# Designing an antibody Fv against a PITH domain-containing protein

The target is a PITH domain-containing protein from Hymenochaetales.

Target sequence: MSTSTNLAGDRNLLEHVDPSQVNCLNESTNHTLKSILSRGEPAADAYLVSDADEELLLNVYFTQKVRLRSIALRTKENEIASAPKTIKLYINRPAIGFEDVQDSEAEQTFELSEEDVKSGKQIQLRYVRFQNVNSLHIFVADNQGGEETTRIDRIEFYGNLNEGTKDLSALGKQDDE

Starting VH and VL, each numbered sequentially: VH: QVQLVQSGAEVKKPGSSVKVSCKASGGTSLGNPFSWVRQAPGQGLEWMGWIKPLTGETNYAQKFQGRVIITADESSNTAYMELNSLKSEDTAVYYCAKRGFEWNPSTGSYTSAGLAIWGQGTMVTVSS VL: DIVLTQTPLSLPVSLGDQASISCRSSQSLLHSNGDTHLHWYLQKPGQSPKLLIYKVSNRFSGVPDRFSGSGSGTDFTLKISRVEAEDLGVYFCSQSNGNRSITFGAGTKLELK

Predicted structure:
């Protein structure tokens, strides 16, 4: 059962993800992050799987600033051994790569349980740190069963639009030209 | 652009050990494993093992299991390969290498490529 | 324990010739994620190997379009449509299998007749 609003009045922000900017480092050619974030309706066979090893770096962009309260990651039950375990979250880092993960403190780190990823539990973020999110970067360090590759079947984002805030730097840039 | 710079050539006696360093700089691919590959004179390429610097996880080729120790220093972005109990047949150029990642606009994916980034090689000569 | 067998081991050519190098794997290289992790490298004398083709048929950045790769399963081919002097050297195929070992073919020396 999909809900567009949770207990805190949060919206499902999937329709506010910009699929044209979405990318993921170390994704397989045939099973991409873009394939699981397109459209609001589930693609029956779409899933993300890593290519060379278990690590993934998901780069998700929103069409406008959001206030992000929770995320959910789900892997099909018969594939749970490949489901994410340790994840690190970063925001507003459009040039982040694997080396930046080594050198930078994450905004938040989680150790997900098998139940969390089986059910797609909404994992609560430290909300004060996720107030003005243009982009969310999710580093997946390992998976539940120590498998060669990591698989994600669904990812969801919950919170609210940051509609009352304008980016005044864009106005200044226009004037300077 | 990521660059891998290795330590200089070494001459060693049989039975001793050697430790070659590989420092990564200037790029975005440093989180992926450092692989070590050697090449004896006139011979092909031989993978020795890799290390994931973030976790310290290693994987060694069976031929070198028990003689090779690969380590990494995260603070300096440097990997090391130590080969023990050297024999004359260990005379070779030792390379470090890392995976590349390639954006493919046709598929819209960032996927791994093979070993795209190589050090300059370190000649190790084992002679009595 | 994946063995890669390259043929031929030596390939004499004239400049402008087409060249074709075969790589056969002891087992299928099709990964469960749908990718095939077979790569081609060129090593010129005195230099480190350089990646040419990754995942069977994809040219790495900066590689001329006279290089092409093809194949599936256990049989793979690298082709050079018009050999130039800068193409001379030793070509290696290689497999990488995620977190498993990496192996290389024995090499094919592309040299002038």
């Amino acid at each position: 059962m999909s809900t567009s609003t949770n207990l805190a009045g949060d919206r499902n922000l999937l329709e506010h993800v910009d699929p044209s900017q979405v990318n993921c480092l170390n994704e397989s050619t045939n099973h991409t992050l873009k394939s699981i974030l397109s459209r609001g309706e589930p693609a029956a066979d779409a899933y993300l799987v890593s290519d060379a090893d278990e690590e993934l770096l998901l780069n998700v962009y929103f069409t406008q600033k959001v206030r992000l309260r929770s995320i959910a990651l789900r892997t099909k039950e018969n594939e749970i051994a490949s489901a994410p375990k340790t994840i690190k979250l970063y925001i507003n880092r459009p040039a982040i790569g694997f080396e930046d993960v080594q050198d930078s403190e994450a905004e938040q780190t989680f150790e997900l349980s098998e139940e969390d990823v089986k059910s797609g539990k909404q994992i609560q973020l430290r909300y004060v740190r996720f107030q003005n999110v243009n982009s969310l970067h999710i580093f997946v360090a390992d998976n539940q069963g120590g498998e060669e590759t990591t698989r994600i079947d669904r990812i969801e984002f919950y919170g609210n639009l940051n509609e009352g805030t304008k980016d005044l730097s864009a106005l200044g840039k226009q004037d300077d030209e | 652009q990521v660059q891998l710079v290795q330590s200089g050539a070494e001459v060693k006696k049989p039975g001793s050990s050697v430790k070659v360093s590989c420092k990564a700089s200037g790029g975005t691919s440093l989180g992926n494993p450092f692989s070590w590959v050697r090449q004896a004179p006139g011979q092909g390429l031989e993978w020795m093992g890799w290390i994931k610097p973030l976790t310290g996880e290693t994987n060694y080729a069976q031929k070198f299991q028990g003689r090779v120790i690969i380590t990494a220093d995260e603070s300096s972005n440097t990997a090391y390969m130590e080969l023990n109990s050297l024999k004359s047949e260990d005379t070779a150029v030792y390379y470090c290498a890392k995976r590349g990642f390639e954006w493919n606009p046709s598929t819209g994916s960032y996927t791994s490529a093979g070993l795209a980034i190589w050090g300059q090689g370190t000649m190790v000569t084992v002679s009595s | 324990d994946i063995v890669l067998t390259q043929t031929p081991l030596s390939l004499p050519v004239s400049l402008g010739d087409q060249a074709s190098i075969s790589c056969r794997s002891s087992q299928s290289l099709l990964h469960s994620n749908g990718d095939t992790h077979l790569h081609w490298y060129l090593q010129k004398p005195g230099q480190s190997p350089k990646l040419l083709i990754y995942k069977v048929s994809n040219r790495f950045s900066g590689v001329p379009d006279r290089f092409s790769g093809s194949g599936s399963g256990t049989d793979f081919t690298l082709k050079i449509s018009r050999v130039e002097a800068e193409d001379l050297g030793v070509y290696f195929c290689s497999q990488s299998n995620g977190n498993r070992s990496i192996t290389f073919g024995a090499g094919t020396k592309l040299e002038l007749k």

All structures and binding changes here are computed predictions, not measurements.

## CDR-H3 and its neighbouring loops

Round 1 combines VH T107S, VH T111I and VL G98H. VH Thr111 hydrogen-bonds to target Asp51, while VH Thr107 and VL Gly98 graze target Thr29 and Ala52, respectively. Does this variant improve binding?

Prediction: No, it is neither better nor worse, so the starting design remains the incumbent, the best so far. VH Ser107 gains a backbone hydrogen bond to target Lys34, and VH Lys52 a salt bridge to target Glu55. VH Ile111 cannot keep the Asp51 bond, and nearby backbone bonds disappear. Gains and losses may cancel.

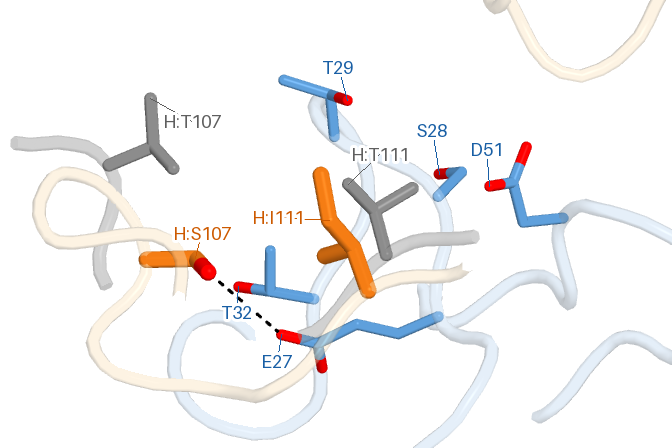
VH T107S and T111I beside target Glu27, Thr29 and Asp51, with old side chains gray, new ones orange and target residues blue. Here and below, any dashes link polar atoms that lie close in one sampled model; the discussion ignores those that don't recur across predictions.

Round 2 makes VH S106D, where serine has no lasting target contact. Does the binder attach better?

Prediction: No, about as before. Aspartate also finds no steady partner, so its charge probably matters little here.

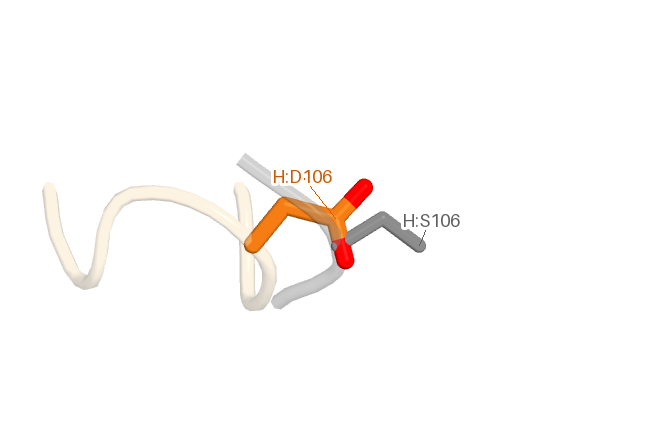
VH S106D, with no target residue close enough to draw.

Round 3 combines VH P53E, L54F and T111I. Pro53 brushes target Gln102, Leu54 rests against target Gln102 and Phe139, and Thr111 bonds to target Asp51. Which direction does binding move?

Prediction: Downward, with no reliable bound structure. Added negative charge near an acidic surface, a bulkier ring or the missing hydroxyl could each contribute.

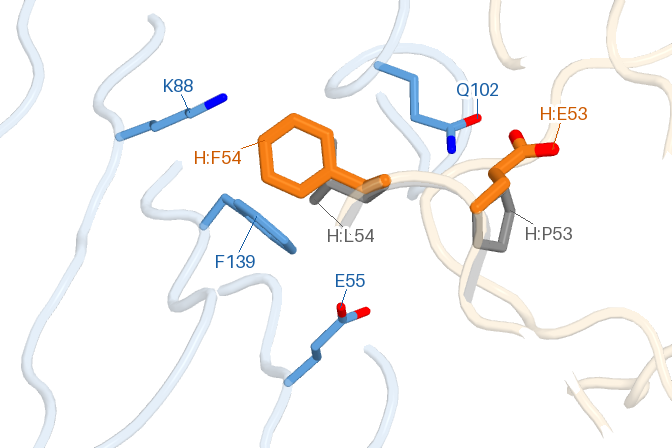
VH P53E and L54F overlaid on the earlier pose, near target Glu55, Gln102 and Phe139.

Round 4 makes VH S112H. Serine holds target Asp51 through both side-chain and backbone hydrogen bonds. Is the interaction likely to be reinforced?

Prediction: No, it is likely to be severely undermined. The model cannot place the binder with confidence; histidine may be too large for this close approach.

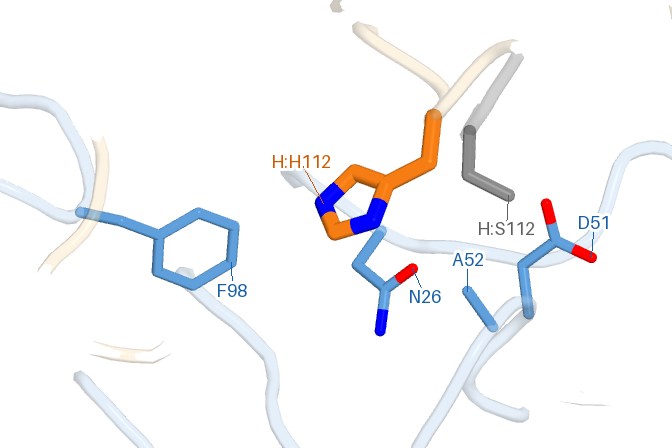
VH S112H overlaid on the earlier pose, near target Asn26, Asp51 and Ala52.

Round 5 makes VH Y110W. Tyrosine lies against target Leu25 and pairs its backbone with that of target Asn26. True or false: the variant binds less tightly than the incumbent.

Prediction: True, it binds less tightly, and its placement is uncertain. The larger indole ring might obstruct backbone pairing.

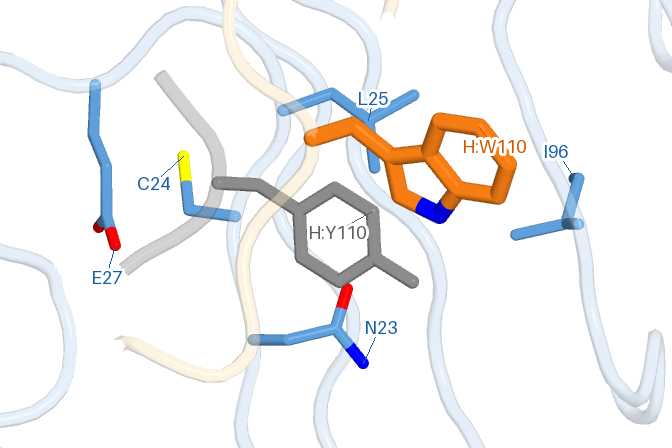
VH Y110W near target Cys24, Leu25 and Ile96.

## CDR-H1 and the loops around target Asp51

Round 6 makes VH L30R, where leucine lightly contacts target Glu99 and Gln102. Does this improve binding?

Prediction: No, it is a large regression, with no dependable docking. Although acids are nearby, a long, charged side chain may fit poorly beside target Phe139 and Lys88.

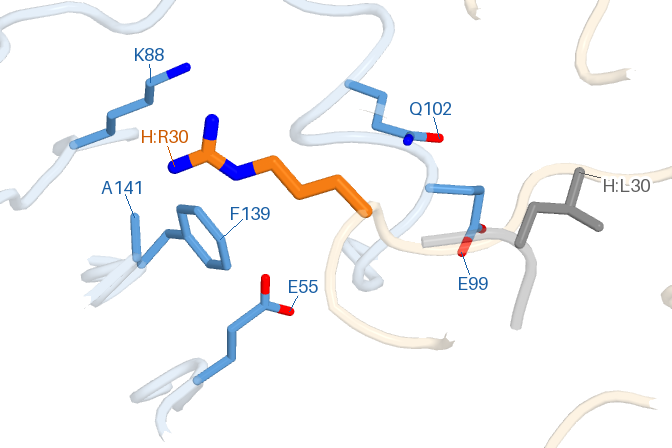
VH L30R overlaid on the earlier pose, near target Lys88, Glu99 and Phe139.

Round 7 makes VH S112A, removing a hydroxyl that bonds to target Asp51. Does the binder attach better?

Prediction: No, about as before. Alanine keeps the backbone bond, while VH Thr111 loses its Asp51 bond and VL Asp35 gains one to target Ser28. Alongside the histidine result, this suggests that small size matters more than the hydroxyl.

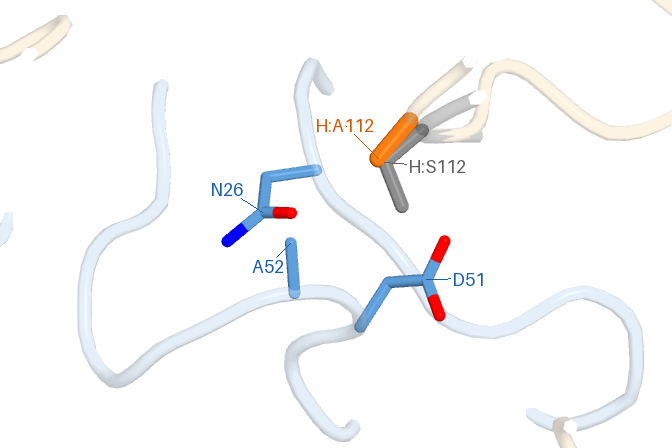
VH S112A beside target Asn26, Asp51 and Ala52.

Round 8 pairs VH Y110G with VL N99T. The tyrosine contacts target Leu25 and Asn26; the asparagine sits against target Asp53. Which way does binding move?

Prediction: Nowhere; it stays flat. VH Gly110 forms backbone bonds with target Cys24 and Asn26, while VL Thr99 makes only glancing contacts. Backbone pairing apparently can survive without the ring.

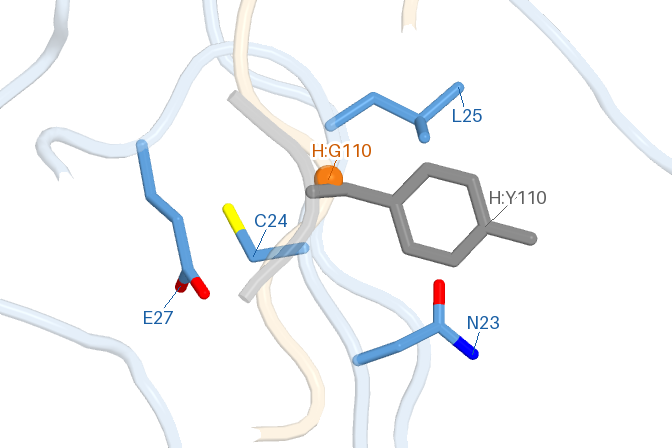
VH Y110G beside target Asn23, Cys24, Leu25 and Glu27.

Round 9 combines VH R99I and S112A. Arg99 touches target Ala52 and forms a salt bridge with target Asp53; Ser112 bonds to target Asp51. Is the interaction likely to be reinforced?

Prediction: No, it is likely to be badly undermined, and no convincing complex emerges. Since S112A alone is tolerated, losing arginine's charge pairing is the likelier cause.

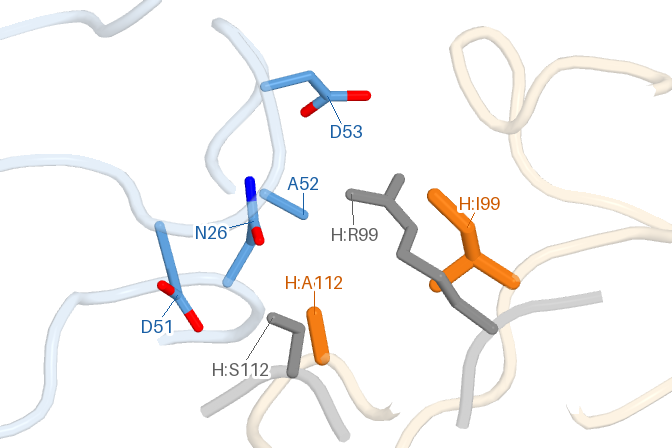
VH R99I and S112A near target Asp51, Ala52 and Asp53.

## CDR-L1 and CDR-L3

Round 10 makes VL G34L, where the CDR-L1 glycine just reaches target Asn30. True or false: the variant binds less tightly.

Prediction: True, much less tightly, with no trustworthy placement. That faint contact explains little, but glycine may permit a turn that leucine strains.

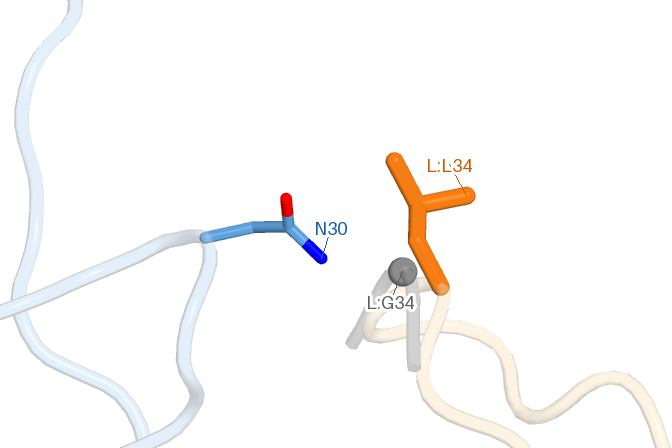
VL G34L near target Asn30.

Round 11 makes VL N97F, at a CDR-L3 position without steady target contact. Does this improve binding?

Prediction: Yes, and the variant becomes the incumbent. Phenylalanine settles against target Ala52 and Thr149, although VL Arg100 loses its packing with target Glu148. The ring probably fills unused space and buries nonpolar surface.

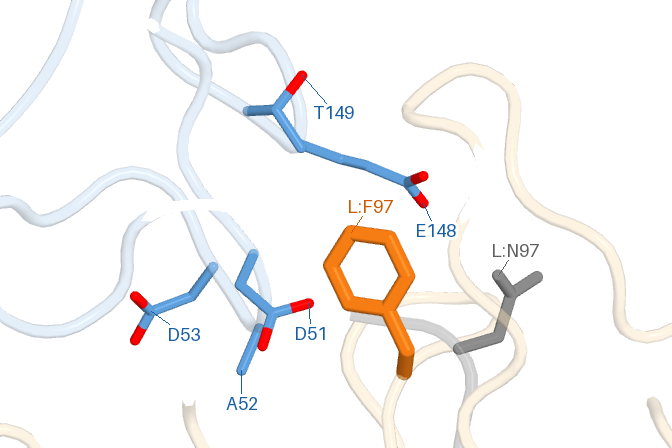
VL N97F near target Ala52, Glu148 and Thr149.

## CDR-H1, CDR-H3 and the light-chain contacts

Round 12 combines VH T28H and F101V. In the incumbent, Thr28 makes backbone bonds with target Glu99 and Asp100, and Phe101 leans on target Asn26 and Phe98. Does the binder attach better?

Prediction: No, far less well. VH His28 only skims the target, VH Val101 has no steady contact, and VH Lys52 loses its salt bridge to target Asp53. Valine is probably too short to replace the ring, but either change could be responsible.

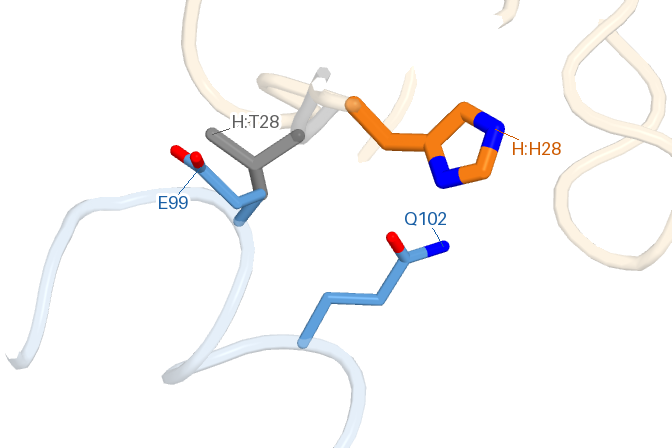
VH T28H near target Glu99 and Gln102, with the old binder overlaid on the new pose.

Round 13 pairs VH T28Q with VL D35Y. The threonine bonds to the backbone of target Glu99 and Asp100. The aspartate touches target Ser28, bonds to target Thr29 and sits near the like charge of target Asp51. Which direction does binding move?

Prediction: Sharply downward, leaving the bound arrangement unresolved. Tyrosine may crowd the site, or replacing VH Thr28 may disturb its loop; the effects cannot be separated.

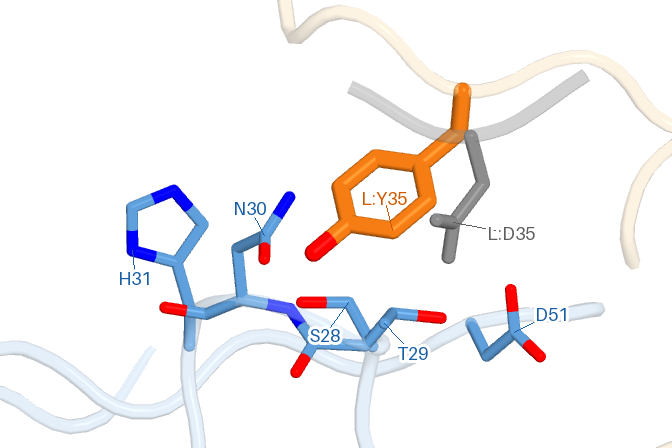
VL D35Y overlaid on the earlier pose, near target Ser28, Thr29 and Asp51.

Round 14 combines VH T107D, Y110K and S112G. Thr107 grazes target Lys34, Tyr110 contacts target Asn23, Cys24 and Leu25, and Ser112 bonds to target Asp51. Is the interaction likely to be reinforced?

Prediction: No, it is likely to be greatly weakened, with no credible pose. Two new charges and extra flexibility might together unsettle CDR-H3.

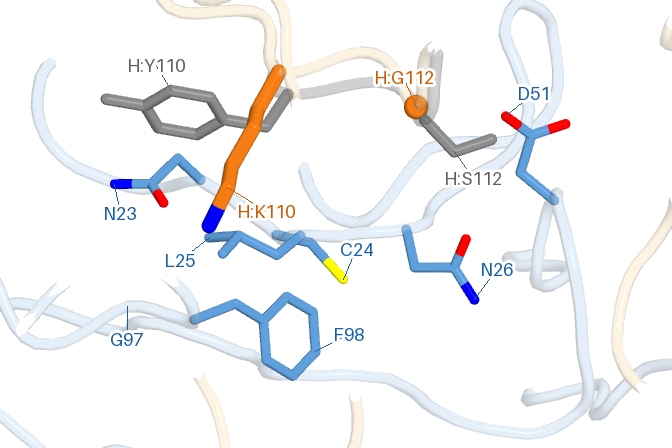
VH Y110K and S112G overlaid on the earlier pose, near target Leu25, Asn26 and Asp51.

Round 15 makes VH S29V, where serine brushes target Phe98 and Asp100. True or false: the variant binds less tightly.

Prediction: False; binding is roughly equal, and the incumbent stays. Valine makes no lasting contact, suggesting that this position contributes little.

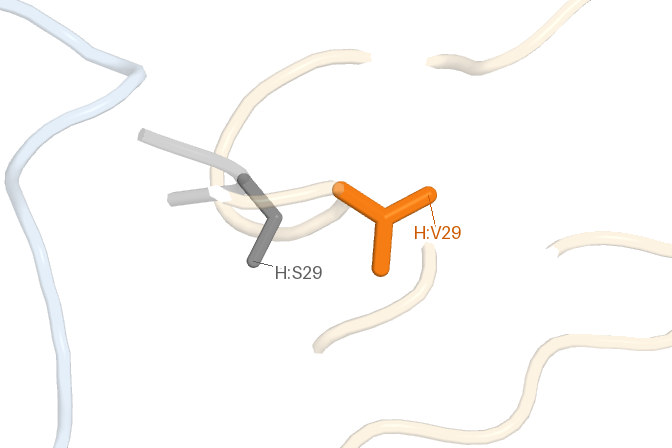
VH S29V, with the old binder overlaid on the new pose and no target residue close enough to draw.

Round 16 combines VH F101Y, T107S and S109G. Phe101 rests on target Asn26 and Phe98, Thr107 grazes target Lys34, and Ser109 touches and hydrogen-bonds to target Glu27. Does this improve binding?

Prediction: Yes, and all three changes enter the incumbent. VH Tyr101 preserves the ring contacts. VH Ser107 takes over bonding to Glu27 and meets target Thr32, while VH Gly109 makes only light contacts. VL Arg100 gains a salt bridge to target Glu148. The loop may seat better, though no single change can be credited.

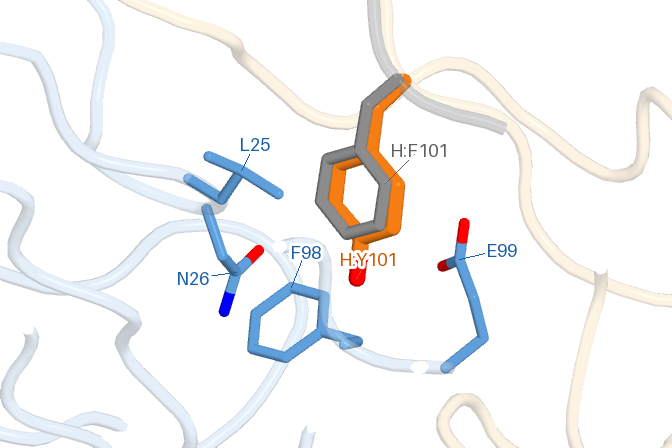
VH F101Y near target Asn26, Phe98 and Glu99.

Round 17 combines VL D35K and G98H. Asp35 bonds to target Thr29 but remains close to the negative charge of target Asp51; Gly98 skims target Ala52 and Glu148. Does the binder attach better?

Prediction: Yes, and both changes are kept. VL Lys35 forms a salt bridge with Asp51 and hydrogen bonds to target Ser28 and the Ser50 backbone. VL His98 has no steady contact. Turning repulsion into attraction is a plausible explanation, although the lysine is never tested alone.

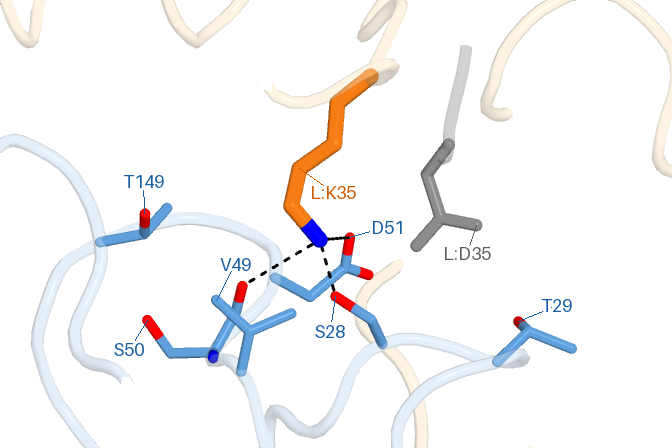
VL D35K near target Ser28, Ser50 and Asp51.

## The whole interface

The best design carries VH F101Y, T107S and S109G with VL D35K, N97F and G98H. It is predicted to bind far better than the start, with a confidently modelled interface.

Final sequences: VH: QVQLVQSGAEVKKPGSSVKVSCKASGGTSLGNPFSWVRQAPGQGLEWMGWIKPLTGETNYAQKFQGRVIITADESSNTAYMELNSLKSEDTAVYYCAKRGYEWNPSSGGYTSAGLAIWGQGTMVTVSS VL: DIVLTQTPLSLPVSLGDQASISCRSSQSLLHSNGKTHLHWYLQKPGQSPKLLIYKVSNRFSGVPDRFSGSGSGTDFTLKISRVEAEDLGVYFCSQSFHNRSITFGAGTKLELK

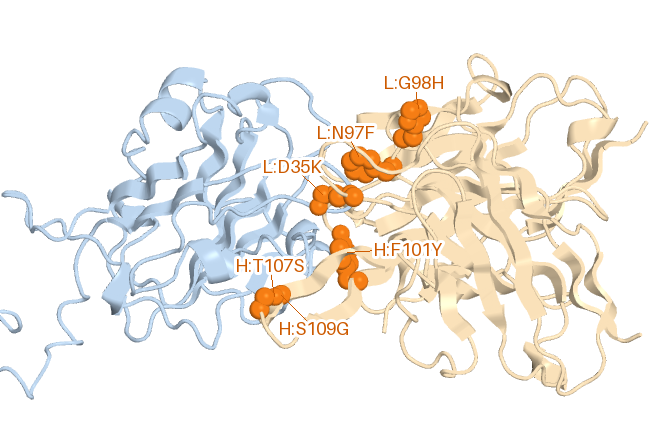
The final complex, with the target pale blue, the binder pale orange and changed side chains as orange spheres.

The predictions favor positive charges around the target's acidic loop: VL Lys35 and Lys55 at target Asp51, VH Arg99 and Lys52 at target Asp53, and VH Lys52 and VL Arg100 at target Glu54. VH Thr111 and Ser112 add hydrogen bonds to Asp51, and VH position 112 does best small.

They also favor an aromatic ring at VL 97 against target Ala52 and Thr149, another at VH 101 against target Asn26, and leucines at VH 30 and 54 against target Phe139. VH 110 pairs through its backbone with target Cys24, Asn26 and Glu27, while VH Ser107 offers Glu27 a hydroxyl.

The modelled outcomes argue against histidine at VH 112, tryptophan at VH 110, arginine at VH 30 and leucine at VL 34. More tentatively, since the evidence comes from combined changes, they discourage replacing VH Thr28 or Arg99, shrinking VH 101, or leaving an acid facing target Asp51.